Client: What is the target, and where does the binder sit?

Consultant: It is a 2Fe-2S ferredoxin-type domain-containing protein from Alcaligenes. The site spans helices and neighbouring loops, with a mix of hydrophobic and polar side chains.

Client: Here is the target sequence: MSSPTKTLHLNINRVDLQTMDVSPDLPMIDFLHEHAGLTGTHLGCGMGICHACVVIVDHPDGRSEEIQTCITPASYFEGKKIRTIEAHAQRDAQDKVTQLHPVQQAFLEHFAFQCGYCTPGFVNAGIVLYESLQKQPVSREQVEAKVSEGLQNHICRCTGYVRYHQAMRDLILATPGMVS

And here is the starting minibinder, 67 residues long: RKFKIYLIESGKDEDGEDYHIFEVYQDGKFLFETESEGDEEDDEVPLRILSNTMDTKNIDYEFEILN

Structure prediction before any mutation:
């Protein structure tokens, strides 16, 4: 008796995908790599602890969250809108990058990484934080707590996390409308 | 945005292992310095770091070896 499979209907980076014969237990990170051809999401611990593997899920109410792809089956994401690291930069008609997202730029300018393996997860967490503050600015006194809340679960074994936090703090303070 | 990657130093450490040091610039402004291990002089390490941050195809960059 063969295990049942199903056809998945996913929306990733504004592209509707239909993929046949998918195991209901296939982890989302394996789907991204093997079926969607999106290799920018990195497997870290594989146990939901380090958060290197997160993607962004956008909800209809305008809220966004990060979800670990290593412990979450691809089938969980049906009916949701997903953004991965590949979708954040602006591109021209020849698909060349013309401008980085402010979070990506800030991480480069602060040398937030060394090997860069954990960086896609930090970028996604940083973007969720960035976008939330565009909608609901916080007081200057709250900025440090918001940065910590947004990034504290992400682990980087190469550099620690200090420069990612510094980059986000500086970006938030420099961006009009984020601090009330 | 145009990136420029320079290989600025190659050598051997105390154990005789090869190392290579790269500098990365964006529009003429220094971004970061990084090191690769082994005998590779190519731009794989700095390019991987850029790709991991952006993970974009078609990165507009140049690579140059300085000596």
């Amino acid at each position: 008796m063969s295990s049942p499979t199903k056809t998945l209907h996913l929306n990733i980076n504004r592209v509707d995908l239909q993929t046949m014969d998918v195991s209901p237990d296939l982890p989302m990170i394996d789907f991204l790599h093997e079926h969607a051809g999106l290799t920018g999401t990195h497997l870290g611990c594989g146990m939901g602890i380090c958060h290197a593997c997160v993607v962004i899920v956008d909800h209809p109410d305008g809220r966004s969250e990060e979800i670990q792809t290593c412990i979450t089956p691809a089938s969980y994401f049906e009916g949701k809108k997903i953004r991965t690291i590949e979708a954040h930069a602006q591109r021209d008609a020849q698909d060349k990058v013309t401008q980085l997202h402010p979070v990506q730029q800030a991480f480069l300018e602060h040398f937030a990484f060394q090997c860069g393996y954990c960086t896609p997860g930090f970028v996604n967490a940083g973007i969720v934080l960035y976008e939330s503050l565009q909608k609901q600015p916080v007081s200057r006194e709250q900025v440090e707590a918001k940065v910590s809340e947004g990034l504290q679960n992400h682990i980087c074994r190469c550099t620690g996390y200090v420069r990612y936090h510094q980059a986000m703090r500086d970006l938030i303070l420099a961006t009009p409308g984020m601090v009330s | 945005r145009k990136f420029k990657i320079y290989l600025i130093e190659s050598g051997k450490d105390e154990d005789g292992e090869d190392y290579h040091i790269f500098e990365v610039y964006q529009d003429g402004k220094f971004l970061f310095e990084t090191e690769s291990e082994g005998d590779e002089e190519d731009d794989e390490v700095p390019l991987r770091i850029l790709s991991n941050t952006m993970d974009t195809k078609n990165i507009d960059y140049e690579f140059e070896i300085l000596n």

How do they meet?

Consultant: Every structure and binding outcome here is a computational prediction, not an assay result. The binder's first helix lies against target residues including Q104, L108, F113 and T119, while its third strand reaches target L108, E109, F111 and F113. The loop after the helix meets target E86 and D95. Each trial is compared with the baseline, the best design so far.

Client: What does F32D do, in the binder's third strand?

Consultant: It is predicted to bind more weakly, so F32 stays. The phenylalanine rests against target F111 and F113, whereas the aspartate cannot be placed reliably. A small, charged side chain is probably a poor partner for those aromatic rings.

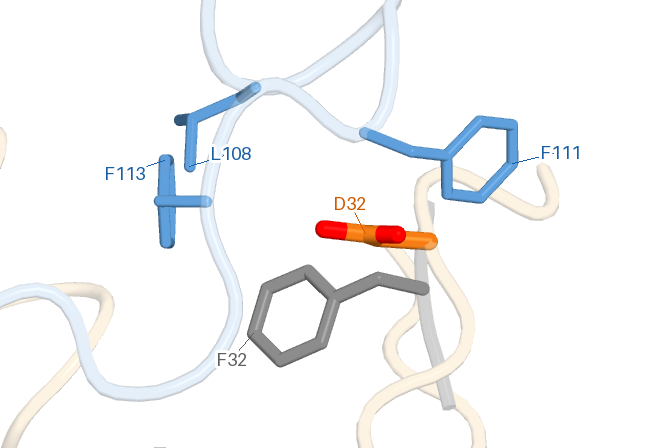
Binder substitution F32D is shown with the old side chain in gray, the new one in orange, and target L108, F111 and F113 in blue. Dashes in these pictures mark polar contacts in a single prediction; the text counts only contacts that most of the models share.

Client: And R1M, at the binder's N-terminus?

Consultant: This ranks higher and becomes the baseline. Arginine only grazes target V97 and T98. Methionine settles against both and against target L100, and its backbone hydrogen-bonds to that of V97. Binder M54 also gains contact with V97, though binder F32 loses target F113. An uncharged, hydrophobic side chain likely suits the valine and leucine here better.

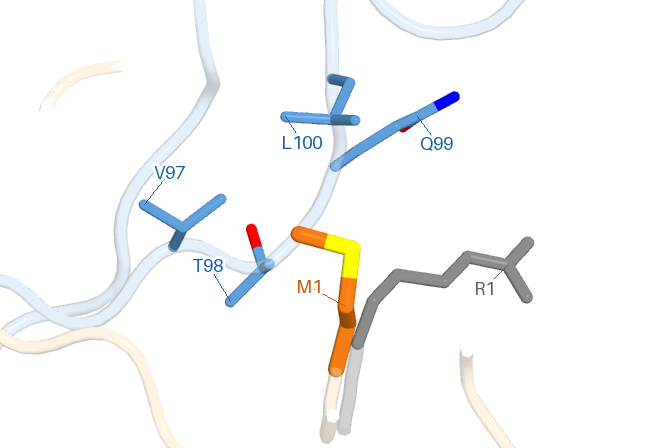
Binder substitution R1M is shown with target V97, T98, Q99 and L100.

Client: What about T53L, in the binder's helix?

Consultant: It scores about level with the baseline, so T53 remains. Both residues lie against target Q104, L108 and T119 and hydrogen-bond to Q104 through the backbone. Leucine also reaches target F107, and binder F3 meets L108, but binder L31 and M54 lose contact with target E109 and V97, respectively. The gains and losses may cancel.

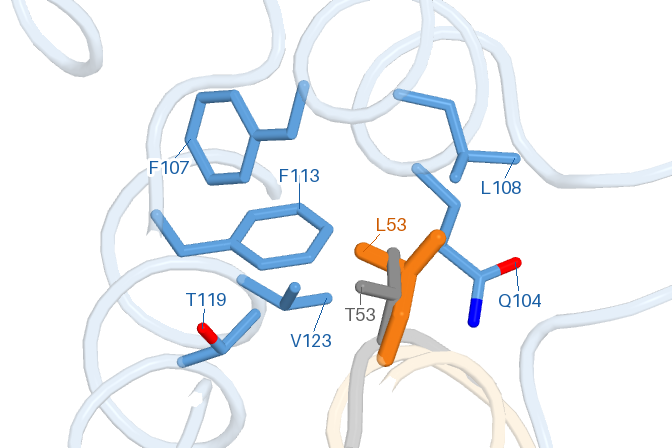
Binder substitution T53L is shown among target Q104, F107, L108 and T119.

Client: How does E33D fare, in the third strand?

Consultant: It is predicted to bind better, and joins R1M in the baseline. Glutamate scarcely reaches target F111, and the shorter aspartate, with the same charge, only brushes target F111 and A112. Binder N58 also stops resting against target K96. These contacts don't explain the gain.

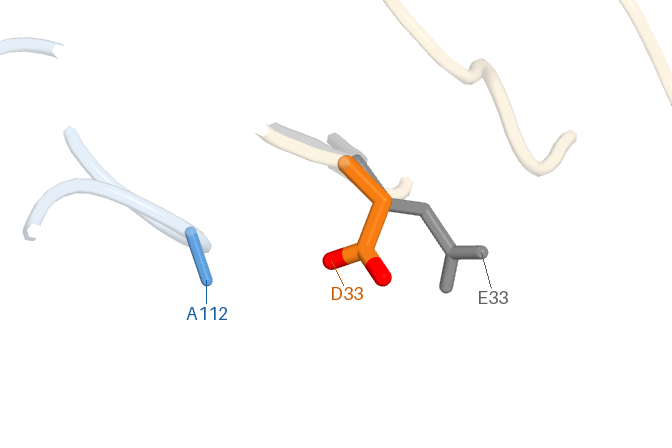
Binder substitution E33D is shown near target A112.

Client: What happens with D55G, in the loop after the helix?

Consultant: The design is predicted to bind more tightly, making the baseline R1M+E33D+D55G. Aspartate forms a salt bridge and a backbone hydrogen bond with target R91, but also sits against the negatively charged target E86. Glycine makes little contact itself. Around it, binder T56 now engages R91 and binder M54 gains a backbone hydrogen bond to target Q104, while binder M1, K57 and N58 give up some contacts. Relief of charge repulsion, or extra backbone freedom, may outweigh the lost salt bridge.

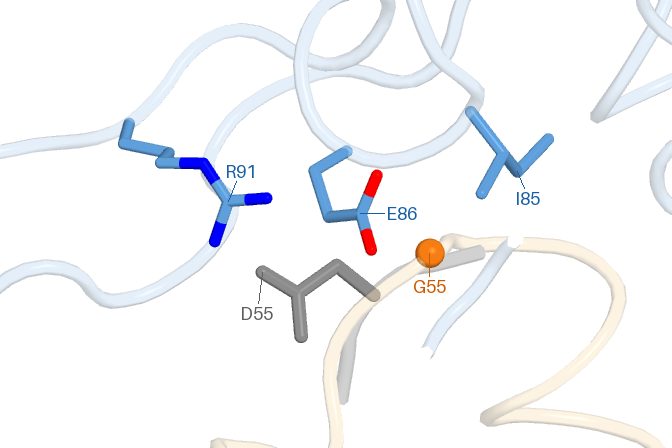
Binder substitution D55G is shown with target I85, E86 and R91.

Client: Back in the helix, what does T53Q do?

Consultant: It ranks lower and is dropped. Glutamine keeps the backbone hydrogen bond to target Q104, adds a hydrogen bond to target T119 and reaches target F113. However, despite some gains nearby, binder M1, M54 and T56 lose their hydrogen bonds to target V97, Q104 and R91, respectively. Fitting a long polar side chain into this largely hydrophobic spot may shift the binder unfavorably.

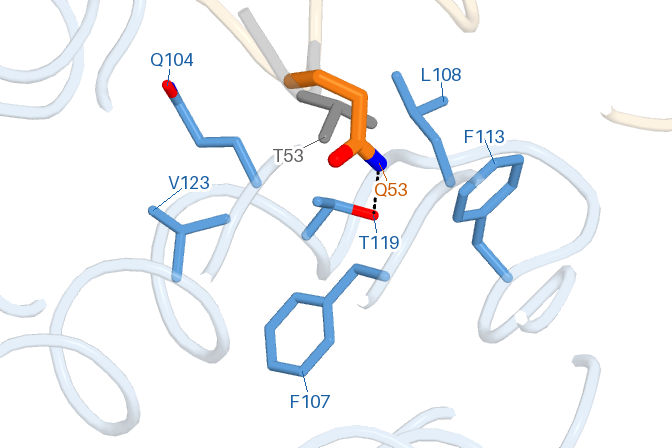
Binder substitution T53Q is shown among target Q104, L108, F113 and T119.

Client: And T56S, in the loop?

Consultant: The ranking is essentially unchanged, and T56 stays. Serine keeps the hydrogen bond to target R91 but lacks threonine's snug contact with it. Binder M1 and N58 lose hydrogen bonds to target V97 and K96, while M1 regains target T98. Threonine's methyl group appears dispensable.

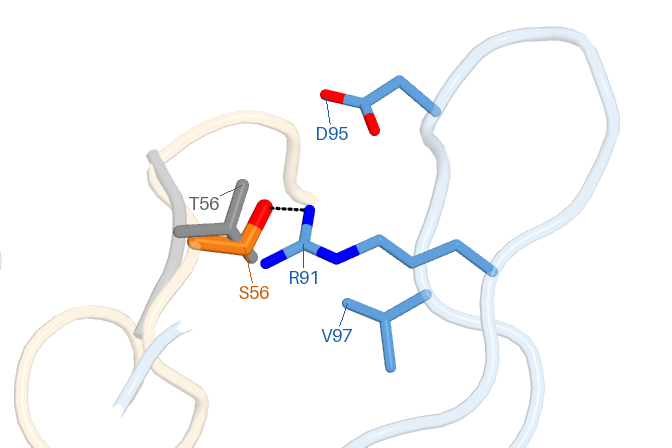
Binder substitution T56S is shown with target R91, D95 and V97.

Client: What about D60H, further along the chain?

Consultant: It is predicted to bind about as well, and is not kept. Aspartate, in a loop, only skims target K96, and histidine finds no lasting contact with the target. Binder F32 loses contact with target L108 at no evident cost. The negative charge at this position seems to contribute little.

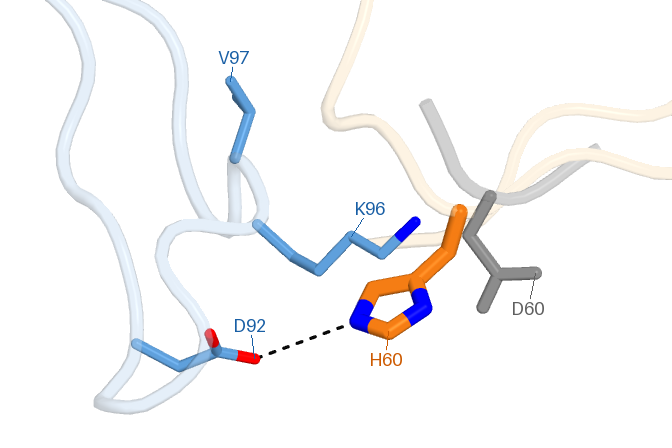
Binder substitution D60H is shown near target D92, K96 and V97.

Client: How does the trial of T56Y turn out?

Consultant: It scores far below the baseline, so threonine is retained. Tyrosine leaves target R91 to lie against target V97 and hydrogen-bond to its backbone. Binder L31 and F32 lose contact with target E109 and F111, and binder M54 loses its hydrogen bond to target Q104. The ring is probably too bulky for threonine's place and disturbs the interface well beyond the loop.

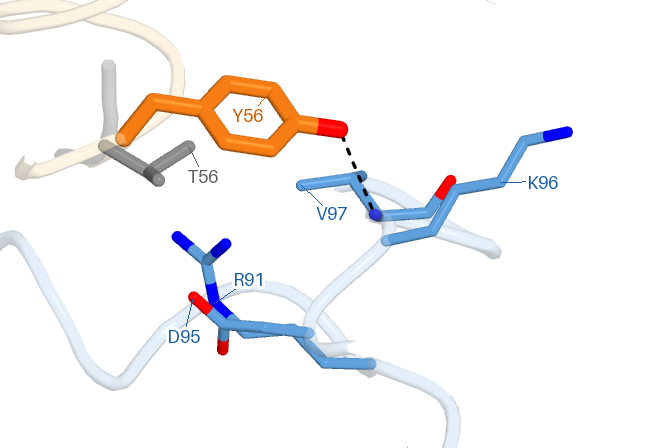
Binder substitution T56Y is shown with target R91, D95, K96 and V97.

Client: What does D33A do, in the third strand?

Consultant: It ranks alongside the baseline, which keeps D33. Aspartate only brushes target F111, and alanine is just as marginal beside target F111, A112 and F113. This suggests that the earlier gain from E33D does not depend on aspartate's carboxylate.

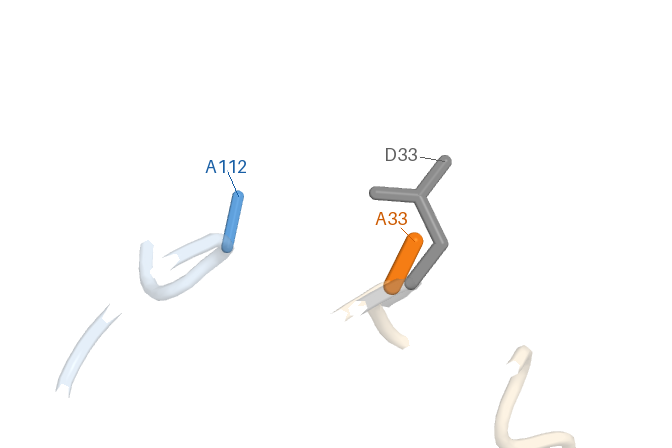
Binder substitution D33A is shown near target A112.

Client: And D60E?

Consultant: Predicted binding hardly moves, and D60 stays. Glutamate carries the same charge on a longer side chain, yet still only skims target K96, so the added reach appears to offer nothing.

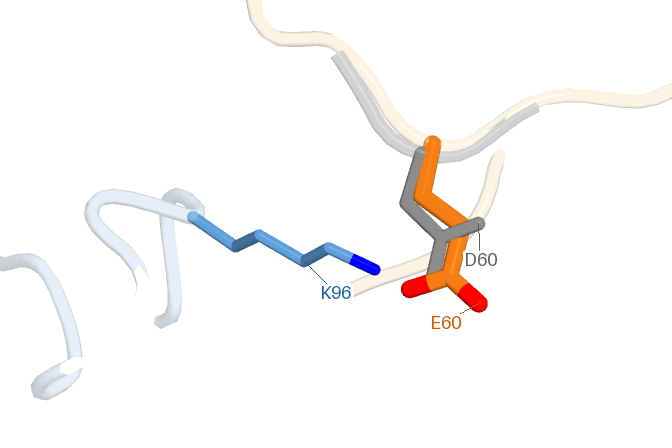
Binder substitution D60E is shown near target K96.

Client: What happens with M54W, at the end of the helix?

Consultant: It is predicted to bind worse, so M54 remains. Tryptophan still contacts target V97 and L100, but loses methionine's backbone hydrogen bond to target Q104. Binder M1 and T56 also lose their hydrogen bonds to target V97 and R91. New contacts, including binder I49 with target C115, evidently don't compensate. A flexible methionine likely fits this hydrophobic patch better than a large, rigid ring.

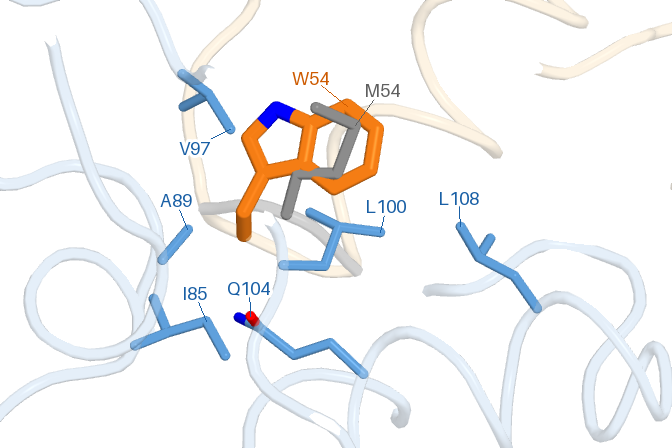
Binder substitution M54W is shown among target I85, A89, V97, L100, Q104 and L108.

Client: How does T53A compare?

Consultant: It scores much the same and is not adopted. Alanine keeps the backbone hydrogen bond to target Q104 and the contact with target L108, trading close contact with Q104 and T119 for target F113. Binder T56 loses its hydrogen bond to target R91, so that loss alone need not be costly. With both alanine and leucine tolerated, the hydroxyl of binder T53 seems unnecessary.

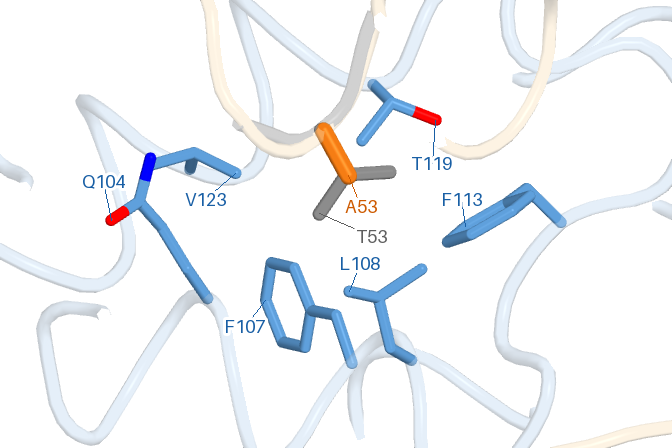
Binder substitution T53A is shown among target Q104, L108, F113 and T119.

Client: What about D60Q?

Consultant: It ranks about even, leaving D60 in place. Unlike aspartate, glutamine lies against target K96 and hydrogen-bonds to it, but binder N58 stops resting on that lysine. One contact may simply replace another.

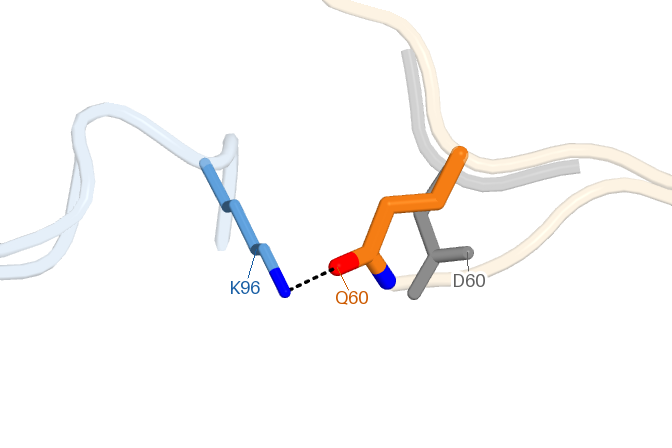
Binder substitution D60Q is shown with target K96.

Client: And T34A, in the third strand?

Consultant: Predicted binding is about the same, and T34 stays. Threonine rests against target F111, while alanine hardly reaches it, so that contact seems to add little.

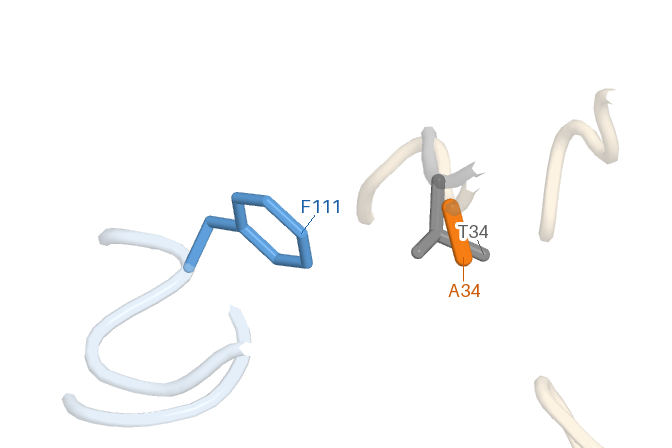
Binder substitution T34A is shown with target F111.

Client: What does T34I do at the same position?

Consultant: This too scores level with the baseline and is not kept. Isoleucine lies against target F111 as threonine does, and its larger hydrophobic surface brings no apparent benefit.

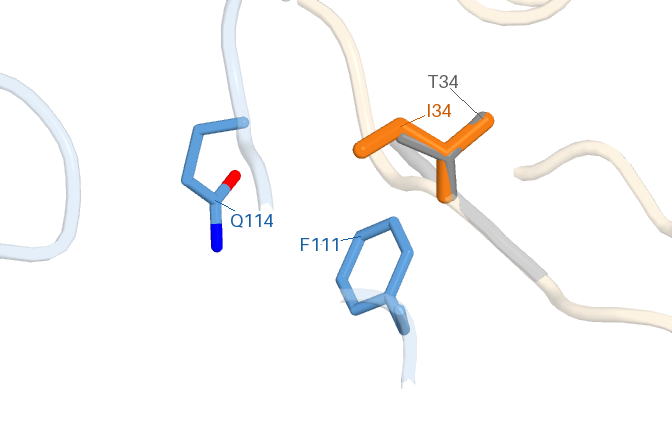
Binder substitution T34I is shown with target F111 and Q114.

Client: Which design ranks highest overall?

Consultant: R1M+E33D+D55G, which is predicted to bind far better than the start and has a confidently modelled interface. Its sequence is: MKFKIYLIESGKDEDGEDYHIFEVYQDGKFLFDTESEGDEEDDEVPLRILSNTMGTKNIDYEFEILN

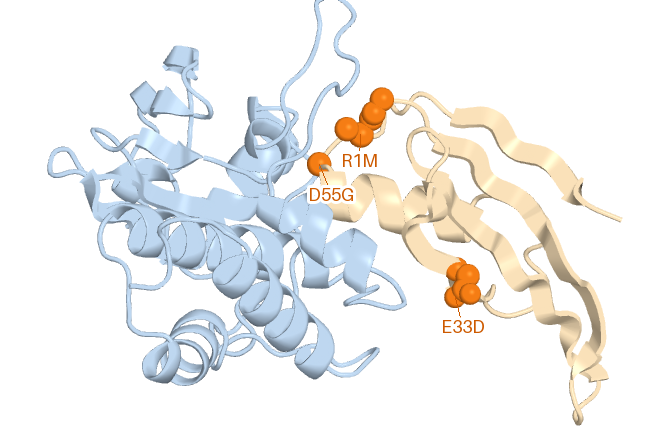
The whole complex is shown with the target in pale blue, the binder in pale orange and the R1M+E33D+D55G substitutions as orange spheres.

Client: So what does this target want from a binder?

Consultant: The predictions favor hydrophobic side chains over two patches. At target V97 and L100, they favor methionine at binder positions 1 and 54, over arginine at the former and tryptophan at the latter. At target L108, F111 and F113, they favor an aromatic residue over aspartate at binder position 32. Binder L31, I49 and L50 also cover that patch, and binder Q26, N52 and N58 supply hydrogen bonds elsewhere, but no trial tests them.

Binder position 53 bonds to target Q104 through its backbone and accepts threonine, alanine or leucine, while glutamine is disfavored. In the binder's loop, the predictions favor glycine over aspartate at 55, near target E86, and a small hydroxyl-bearing residue at 56, facing target R91. Binder positions 34 and 60 tolerate every substitution tried, and 33 does about equally well with aspartate or alanine, with glutamate ranking below aspartate. The main things to avoid appear to be charge against the hydrophobic patches and bulky rings at binder position 54 and, above all, 56.